The target was a DinB superfamily protein from Algoriphagus.

Target sequence: MEIKDINLLFQRDLDRLRKEVEAYQREEDLWIVVPGTSNSGGNLTMHLLGNLQAFIGSDMGKIPYQRDREREFGAKNIPRIELLDEIDLVKGIMDRSLNNLNSQELEKISPHGFFGYEMTQGYFLIHLYGHFNYHLGQINYHRRMINQG

Starting sequence of the 70-residue minibinder: GEDEDEDEEEAAKKRLRKELKALIRKVLKSDRYLGDIDEWTEDLSEAELRKMVKYQAERLKKVEAKAAAQ

Predicted structure:
């Protein structure tokens, strides 16, 4: 895996996230919690942006960030334009953070080690990319179910 | 019956997640990631949680041994 490739994938999929947020028919629909689920599309968007800023921006890119998971999952009725602006900000943070890593960093052991086995930083980047797309898929289906068309 | 088995499994998972977070707090000397651990472990099986707890317990032993040796 090359850092430039994972960066291109994150940039592409942050653009997809931006398009999903734009595509909600009504701004208030971002904050609907569908029965049988726990999170709105807006909250999932905030969660993804906080996740990337914490694990990549701050931990790898050394760009200070104070994580606020309560706001990620508890905030409501944030204006759509603010979500779009934060997506644009995070794209810049990701590009800066990943472009400042060298390829040898990917082979180092991740300091986090949250799983039941040892992992490299490169492995952890792939995990974070999978996590992003997992929630992007949830956001896409949330929007489609609510918009109905 | 089946309801009792599910209650016992959920109780075991709750204990294992609590134990896992306590171990990670000690290994990383930080509370910063505990919410992320909750998210990651929410849908794991009891067997998967036991594996993670075992891994972090072994990891803690290594961290403590390194600290004692300087």
């Amino acid at each position: 895996m090359e850092i430039k490739d994972i960066n291109l994938l994150f940039q592409r999929d942050l653009d997809r996230l931006r398009k999903e947020v734009e595509a909600y028919q009504r701004e208030e629909d971002l904050w609907i919690v569908v029965p049988g689920t726990s999170n709105s599309g807006g909250n999932l968007t905030m969660h993804l942006l906080g996740n990337l800023q914490a694990f990549i921006g701050s931990d790898m890119g050394k760009i200070p960030y104070q994580r606020d998971r309560e706001r990620e999952f508890g905030a409501k009725n944030i204006p759509r334009i603010e979500l779009l602006d934060e997506i644009d900000l995070v794209k810049g943070i990701m590009d800066r953070s990943l472009n400042n890593l060298n390829s040898q960093e990917l082979e180092k052991i991740s300091p986090h080690g949250f799983f039941g086995y040892e992992m490299t930083q490169g492995y952890f980047l792939i995990h974070l990319y999978g996590h992003f797309n997992y929630h992007l898929g949830q956001i896409n289906y949330h929007r489609r179910m609510i918009n109905q068309g | 019956g089946e309801d009792e088995d599910e209650d016992e499994e959920e109780a075991a998972k709750k204990r294992l997640r609590k134990e896992l977070k306590a171990l990670i707090r000690k290994v990383l000397k930080s509370d910063r990631y505990l919410g992320d651990i909750d998210e990651w472990t929410e849908d794991l099986s009891e067997a998967e949680l036991r594996k993670m707890v075992k891994y972090q317990a072994e990891r803690l032993k290594k961290v403590e041994a390194k600290a004692a040796a300087q």

All structures and effects described here came from computation, and none from experiment.

Trial 1 swapped the binder's glutamate 39 to valine and arginine 59 to tyrosine. With these swaps in place, predicted binding was far weaker than for the parent sequence, the best design so far. Glu39, in the second helix, had hydrogen-bonded to the target's His47, His131 and His135 and formed a salt bridge with its Arg69. Arg59, in the third helix, had hydrogen-bonded to the target's loop backbone at Pro111, His112 and Gly113. The variant could not be placed reliably, and either loss might have been responsible.

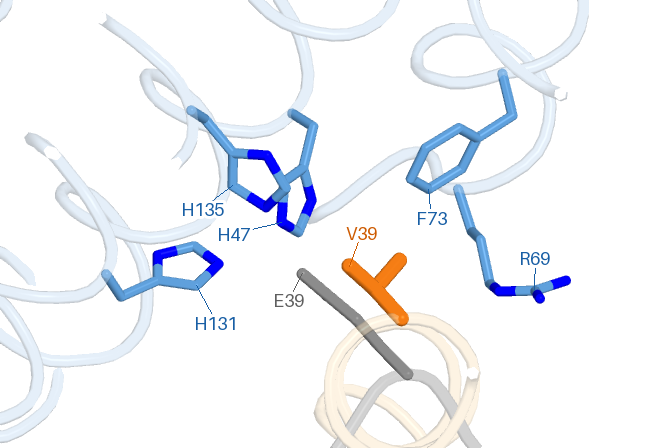
Glutamate 39 to valine with the target's His47, Arg69, Phe73, His131 and His135, showing the old side chain in gray, the new in orange and target residues in blue. These views use one predicted model apiece and draw its polar contacts as dashes; the text counts only contacts that most of the models share.

Trial 2 swapped glycine 35 to arginine and aspartate 36 to tyrosine, both in the binder's second helix. The predicted affinity trailed that of the parent sequence by a wide margin. The Gly35 backbone had hydrogen-bonded to the target's Arg69, while Asp36 had rested against its Phe55 and paired with Arg67 and Arg69. Removing an acid and adding a base beside two target arginines plausibly replaced attraction with repulsion, although no dependable complex emerged to show it.

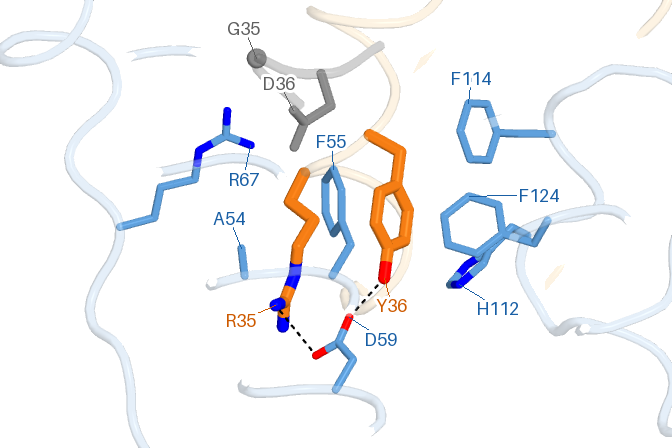
Aspartate 36 to tyrosine and glycine 35 to arginine, with target residues including Phe55, Asp59 and Arg67.

In trial 3, tyrosine 33 and glutamate 39 both became alanine. These swaps strongly disfavored modelled binding. Tyr33, in a binder loop, had lain against the target's Phe55, His112 and Phe114 and hydrogen-bonded to its Asp59. Alanine could supply neither that broad aromatic surface nor the polar bonds of Glu39, and the binder's position became uncertain.

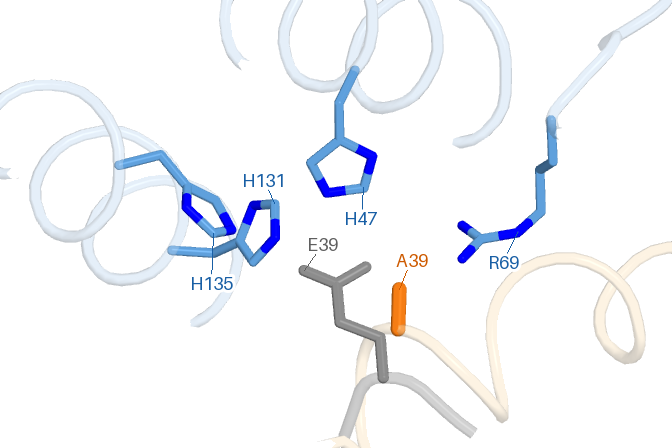
Glutamate 39 to alanine, with the target's His47, Arg69, His131 and His135.

Trial 4 swapped isoleucine 24 to valine, in the first helix, and lysine 29 to glycine, in the following loop. The variant looked like neither a better nor a worse binder than the parent sequence in the prediction, and was not kept. Neither original residue had touched the target consistently, which probably explained the tolerance. Val24 only grazed the target's Phe114, and Gly29 made no lasting contact.

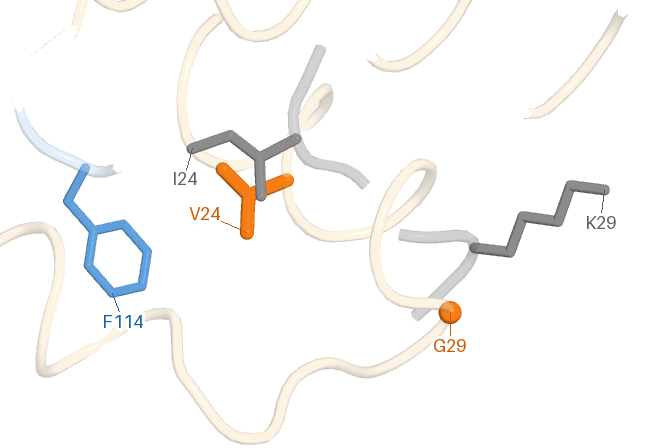
Isoleucine 24 to valine and lysine 29 to glycine, with the target's Phe114.

Trial 5 swapped leucine 28 to alanine and arginine 59 to glutamine. The sequence containing them was predicted to bind much more loosely. Leu28, in the first helix, had brushed the target's Pro111, His112 and Phe114, so both swaps shortened side chains facing the same loop. That may have left the loop poorly supported, but the model settled on no clear arrangement.

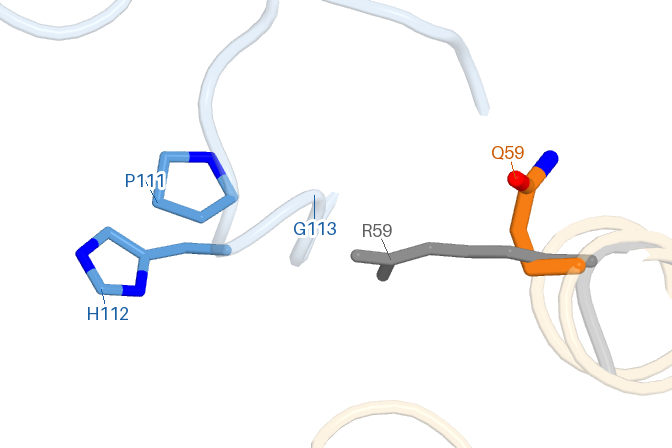
Arginine 59 to glutamine, with the variant laid onto the earlier design's pose beside the target's Pro111, His112 and Gly113.

Trial 6 swapped tyrosine 33 to arginine and arginine 59 to phenylalanine. With both in place, computed binding was much weaker than for the parent sequence. Position 33 lost its ring among the target's aromatic residues, and position 59 gained a rigid ring with no hydrogen-bond donors for the target backbone. Without a trustworthy complex, these costs could not be separated.

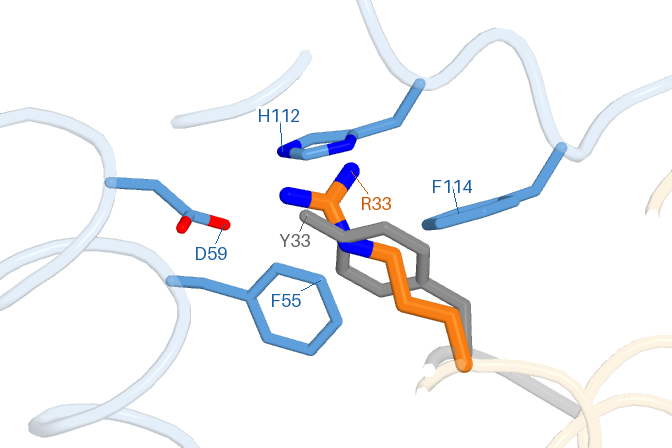
Tyrosine 33 to arginine, with the variant laid onto the earlier design's pose beside the target's Phe55, Asp59, His112 and Phe114.

Trial 7 swapped tyrosine 55 to aspartate and arginine 59 to glutamate. The expected affinity fell far behind that of the parent sequence. Tyr55, in the third helix, had covered the target's Gly116 and Tyr117 and hydrogen-bonded to the backbone of its Glu118. No convincing binding mode remained, perhaps because the two acids offered little packing surface and faced backbone carbonyls and a nearby glutamate.

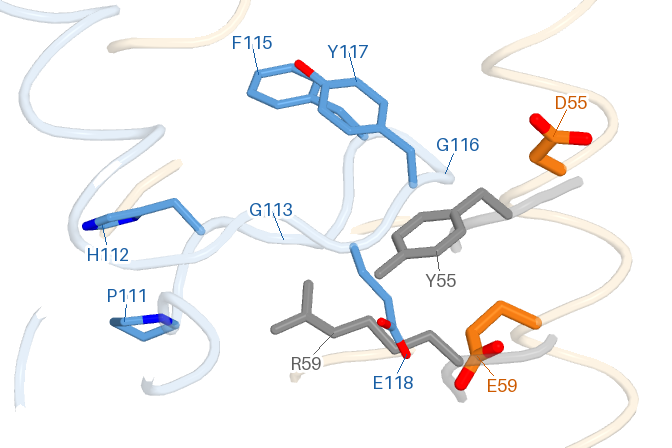
Tyrosine 55 to aspartate and arginine 59 to glutamate, with target loop residues including Pro111, Gly116, Tyr117 and Glu118.

Trial 8 swapped glutamine 56 to arginine and arginine 59 to lysine. These swaps in the third helix disfavored predicted binding. Gln56, like Arg59, had hydrogen-bonded to the backbone of the target's Gly113. The variant's placement was unresolved, but the result suggested that positive charge alone did not satisfy this loop.

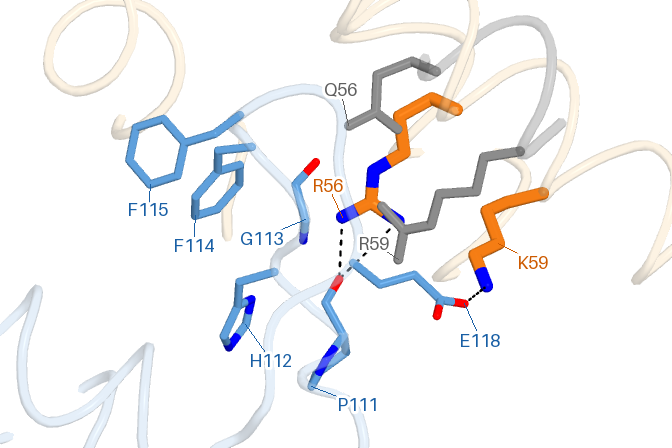
Glutamine 56 to arginine and arginine 59 to lysine, with target residues including Pro111, His112 and Gly113.

Trial 9 swapped tyrosine 33 to arginine and aspartate 36 to glycine. In the model, the variant looked like a far worse binder than the parent sequence and found no well-defined position. Both residues that had flanked the target's Phe55 were gone, as were the salt bridges from Asp36. Glycine may also have loosened the second helix.

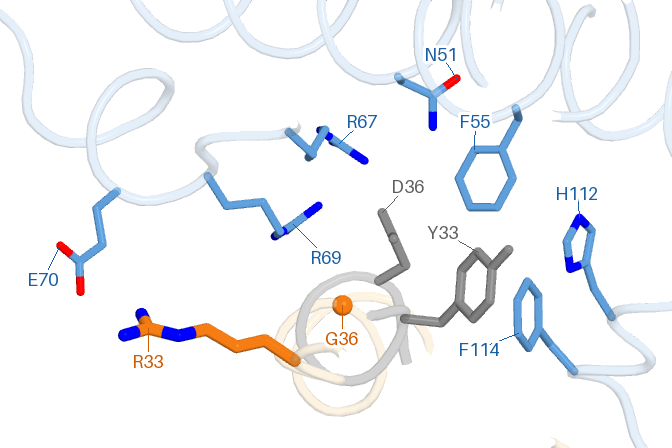
Tyrosine 33 to arginine and aspartate 36 to glycine, with the variant laid onto the earlier design's pose near the target's Phe55, Arg67, Arg69 and His112.

Trial 10 swapped glutamate 39 to valine and tyrosine 55 to phenylalanine. The sequence was predicted to bind about as tightly as before, so the parent sequence stayed. Val39 replaced polar bonds with packing against the target's His47, Phe73 and His135, and Phe55 of the binder lay along the target's Gly113 and Gly116 to Glu118. Neither the acid nor the hydroxyl appeared essential. Since trial 1 had also contained Val39, its decline now pointed toward tyrosine at position 59.

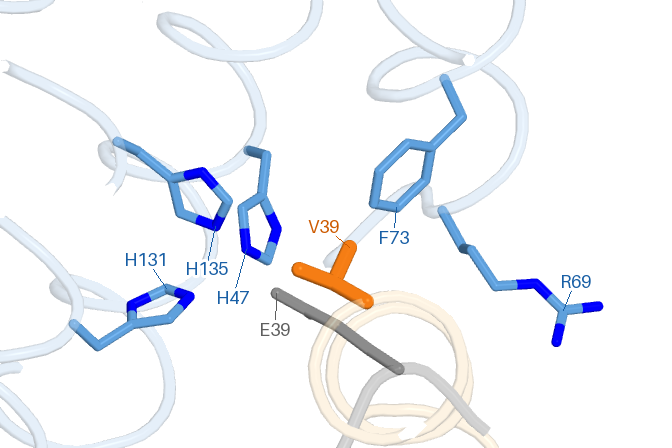
Glutamate 39 to valine, with the target's His47, Arg69, Phe73, His131 and His135.

Trial 11 swapped tyrosine 33 to tryptophan and glutamate 39 to glutamine. With these in place, predicted binding was weaker than for the parent sequence, and the complex was poorly determined. Because position 39 had already done without its charge, the larger ring at 33 was the likelier cause, possibly through crowding between the target's Phe55 and His112.

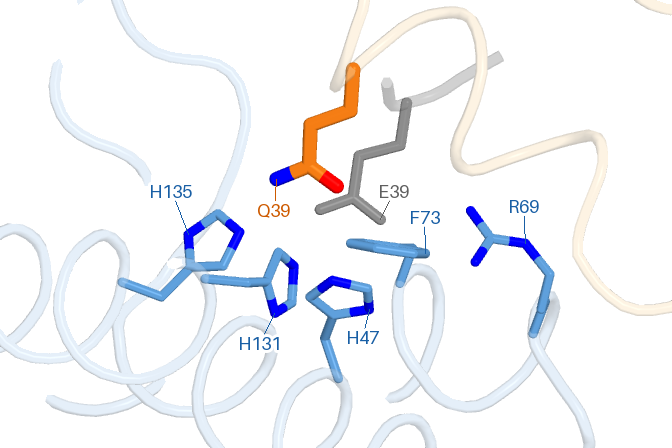
Glutamate 39 to glutamine, with the target's His47, Arg69, Phe73, His131 and His135.

Trial 12 swapped glutamate 39 to leucine and tyrosine 55 to histidine. The computed affinity roughly equaled that of the parent sequence, which was retained. Leu39 nestled against the target's His47 and Phe73, and His55 kept a ring against its Gly116 and Tyr117. As in trial 10, the binder's Asp36 gave up its salt bridge to Arg69 and gained a hydrogen bond to the target's Asn51. Such new contacts apparently offset the lost ones.

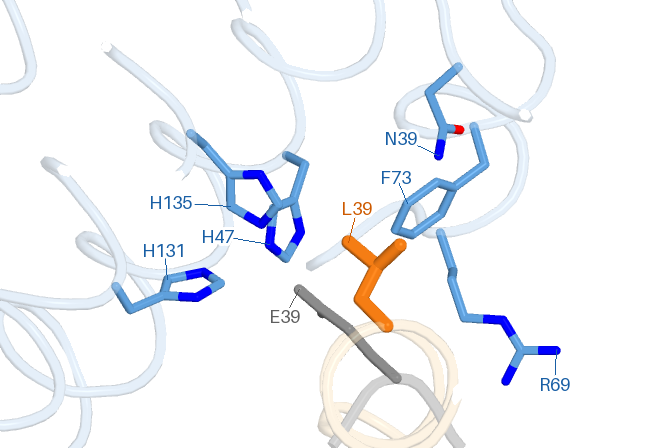
Glutamate 39 to leucine, with target residues including His47, Phe73, His131 and His135.

Trial 13 swapped arginine 32 to asparagine and methionine 52 to serine. Together they strongly favored predicted binding, and the variant became the parent sequence. In the binder's loop, Arg32 had formed a salt bridge with the target's Asp59, whereas Asn32 hydrogen-bonded to its Gln66 and the backbone of Tyr65 and Arg67. In the third helix, Met52 had leaned on the target's Phe115 and Gly116, whereas Ser52 bonded to the backbone of Gly113 and Phe114. The binder's Trp40 also reached the target's Leu128. Short polar side chains may have let the binder sit closer to both target loops, though neither swap was tested alone.

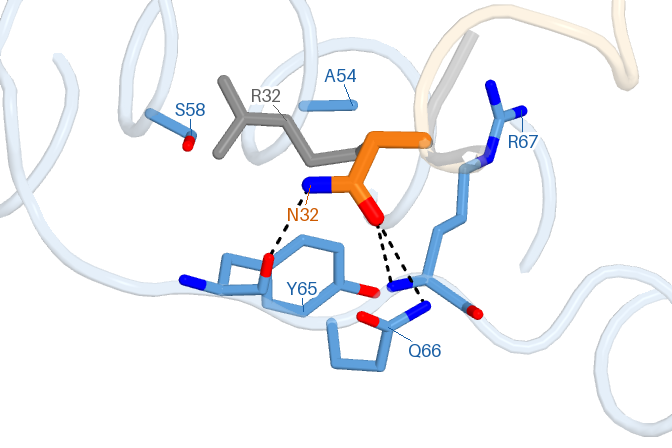
Arginine 32 to asparagine, with the old binder laid onto the new pose near the target's Tyr65, Gln66 and Arg67.

Trial 14 swapped glycine 35 to lysine and glutamate 39 to arginine. The variant looked like a much worse binder than the new parent sequence in the prediction, with no credible docking. Gly35 had bonded to the target's Arg69 and Glu39 to its three histidines. As in trial 2, added positive charge probably suited this arginine-bearing surface poorly.

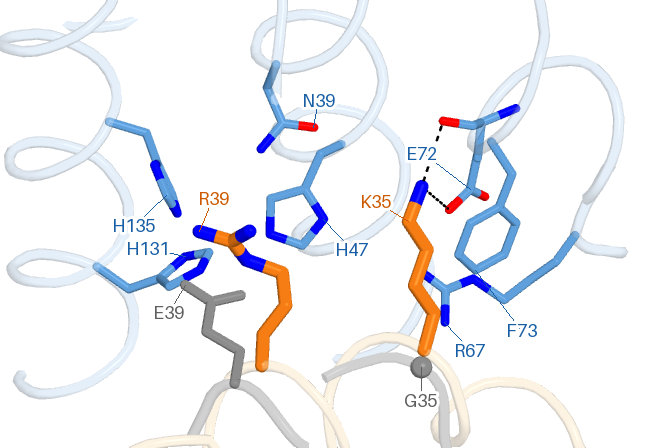
Glutamate 39 to arginine and glycine 35 to lysine, with target residues including His47, Arg67, Glu72, His131 and His135.

Trial 15 swapped leucine 20 to asparagine, in the first helix, and threonine 41 to isoleucine, in the second. This sequence was predicted to bind more loosely. Both original residues had only skimmed the target's Phe114, and neither replacement held a contact, which hardly explained the decline. However, the binder's Trp40 lost its packing against the target's Phe55, Phe124 and Leu128, suggesting an indirect disturbance of the helices.

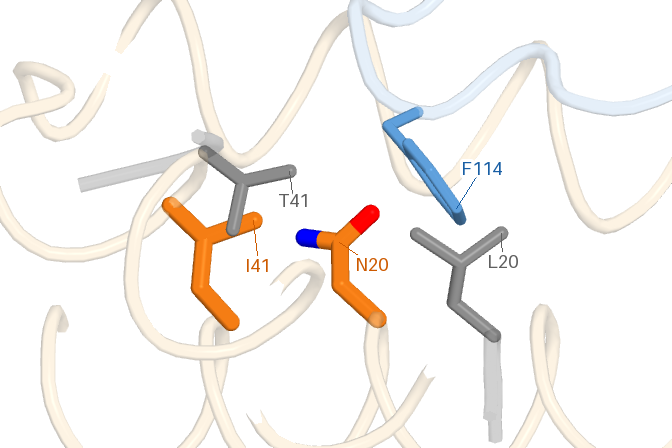
Threonine 41 to isoleucine and leucine 20 to asparagine, with the target's Phe114.

Trial 16 swapped glycine 35 to glutamine and tyrosine 55 to tryptophan. With both in place, modelled binding was stronger than for the parent sequence, and they were carried forward. Gly35 had offered only a backbone hydrogen bond. Gln35 lay against the target's Arg67 and Arg69 and hydrogen-bonded to Glu72 and the Arg69 backbone. Tyr55 had by then rested on the target's Gly113 and Glu118, and Trp55 extended this coverage to Ile109 and Pro111. A neutral amide among charges and a wider ring over the loop could each have contributed.

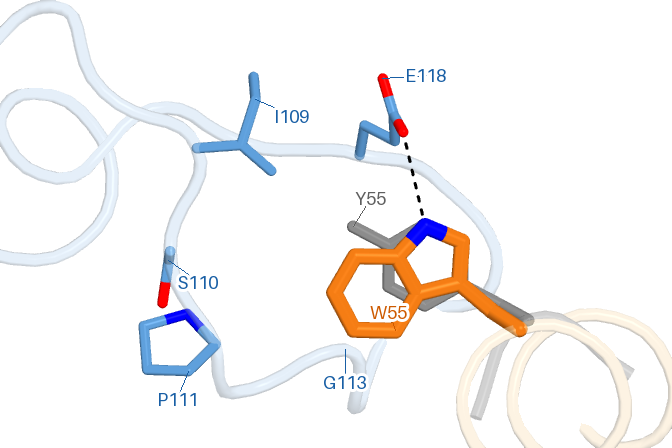
Tyrosine 55 to tryptophan, with the target's Ile109, Ser110, Pro111, Gly113 and Glu118.

Trial 17 swapped isoleucine 24 to histidine and arginine 59 to methionine. The predicted affinity exceeded that of the parent sequence, and both swaps were kept. Ile24 had come to touch the target's Phe114, whereas His24 packed against and hydrogen-bonded to its His112, which the binder's Leu28 and Trp55 now also packed against. Arg59 had by this stage simply leaned on the target's Pro111, and Met59 preserved that contact. Unlike the earlier replacements at 59, methionine thus arrived when the arginine's hydrogen bonds were already absent, and a flexible nonpolar chain apparently sufficed.

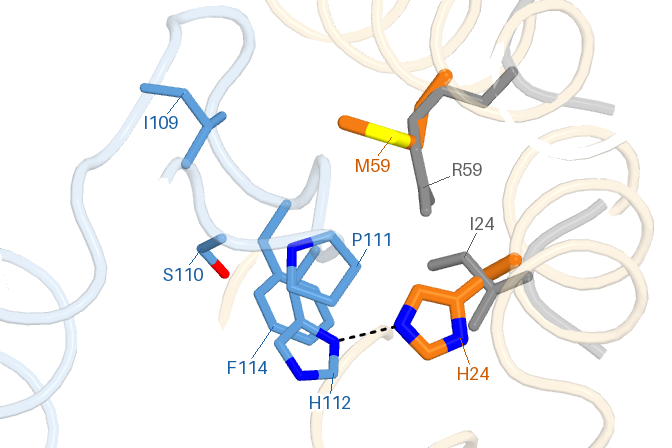
Isoleucine 24 to histidine and arginine 59 to methionine, with target residues including Pro111, His112 and Phe114.

The design from trial 17 was the best overall, combining the swaps of trials 13, 16 and 17. Its interface was modelled with confidence, and it was predicted to bind far better than the starting design.

Final sequence: GEDEDEDEEEAAKKRLRKELKALHRKVLKSDNYLQDIDEWTEDLSEAELRKSVKWQAEMLKKVEAKAAAQ

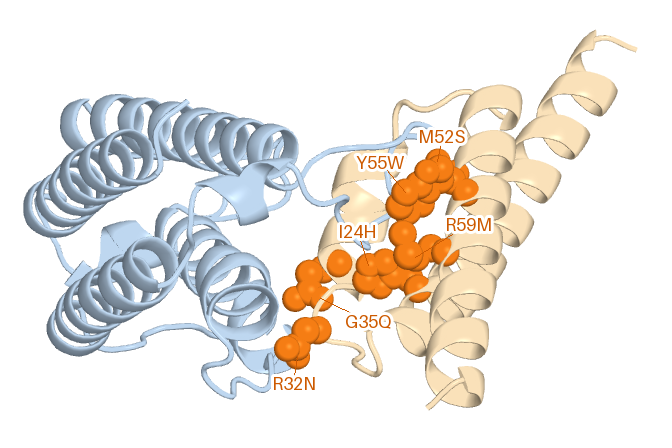
The whole final complex, with the target in pale blue, the binder in pale orange and side chains that differ from the start as orange spheres.

The predictions favored a binder with an aromatic center and well-matched contacts to the target loops on either side. Trp40, never swapped, sat among the target's Phe55, Phe114, Phe115, Phe124, His127, Leu128 and His131, with the binder's Tyr33 and Ile37 adding packing nearby. Toward the target's Tyr65 to Glu72, the favored set was neutral amides at 32 and 35 and an acid at 36, paired with Arg67. Glu39 bonded to the target's histidines, although valine and leucine were tolerated alongside swaps at 55.

Along the target's Ile109 to Glu118, the predictions favored backbone hydrogen bonds from Ser52 and Gln56, a broad ring at 55, and His24 and Leu28 against His112. Position 59 was served by arginine while it bonded to the backbone, and by methionine once it only packed. With the caution that every swap came in a pair, the predictions argued against positive charge at 35 or 39, replacing Tyr33 or Asp36, acids at 55 and 59, rings at 59, and changes around positions 20 and 41 that might unseat Trp40.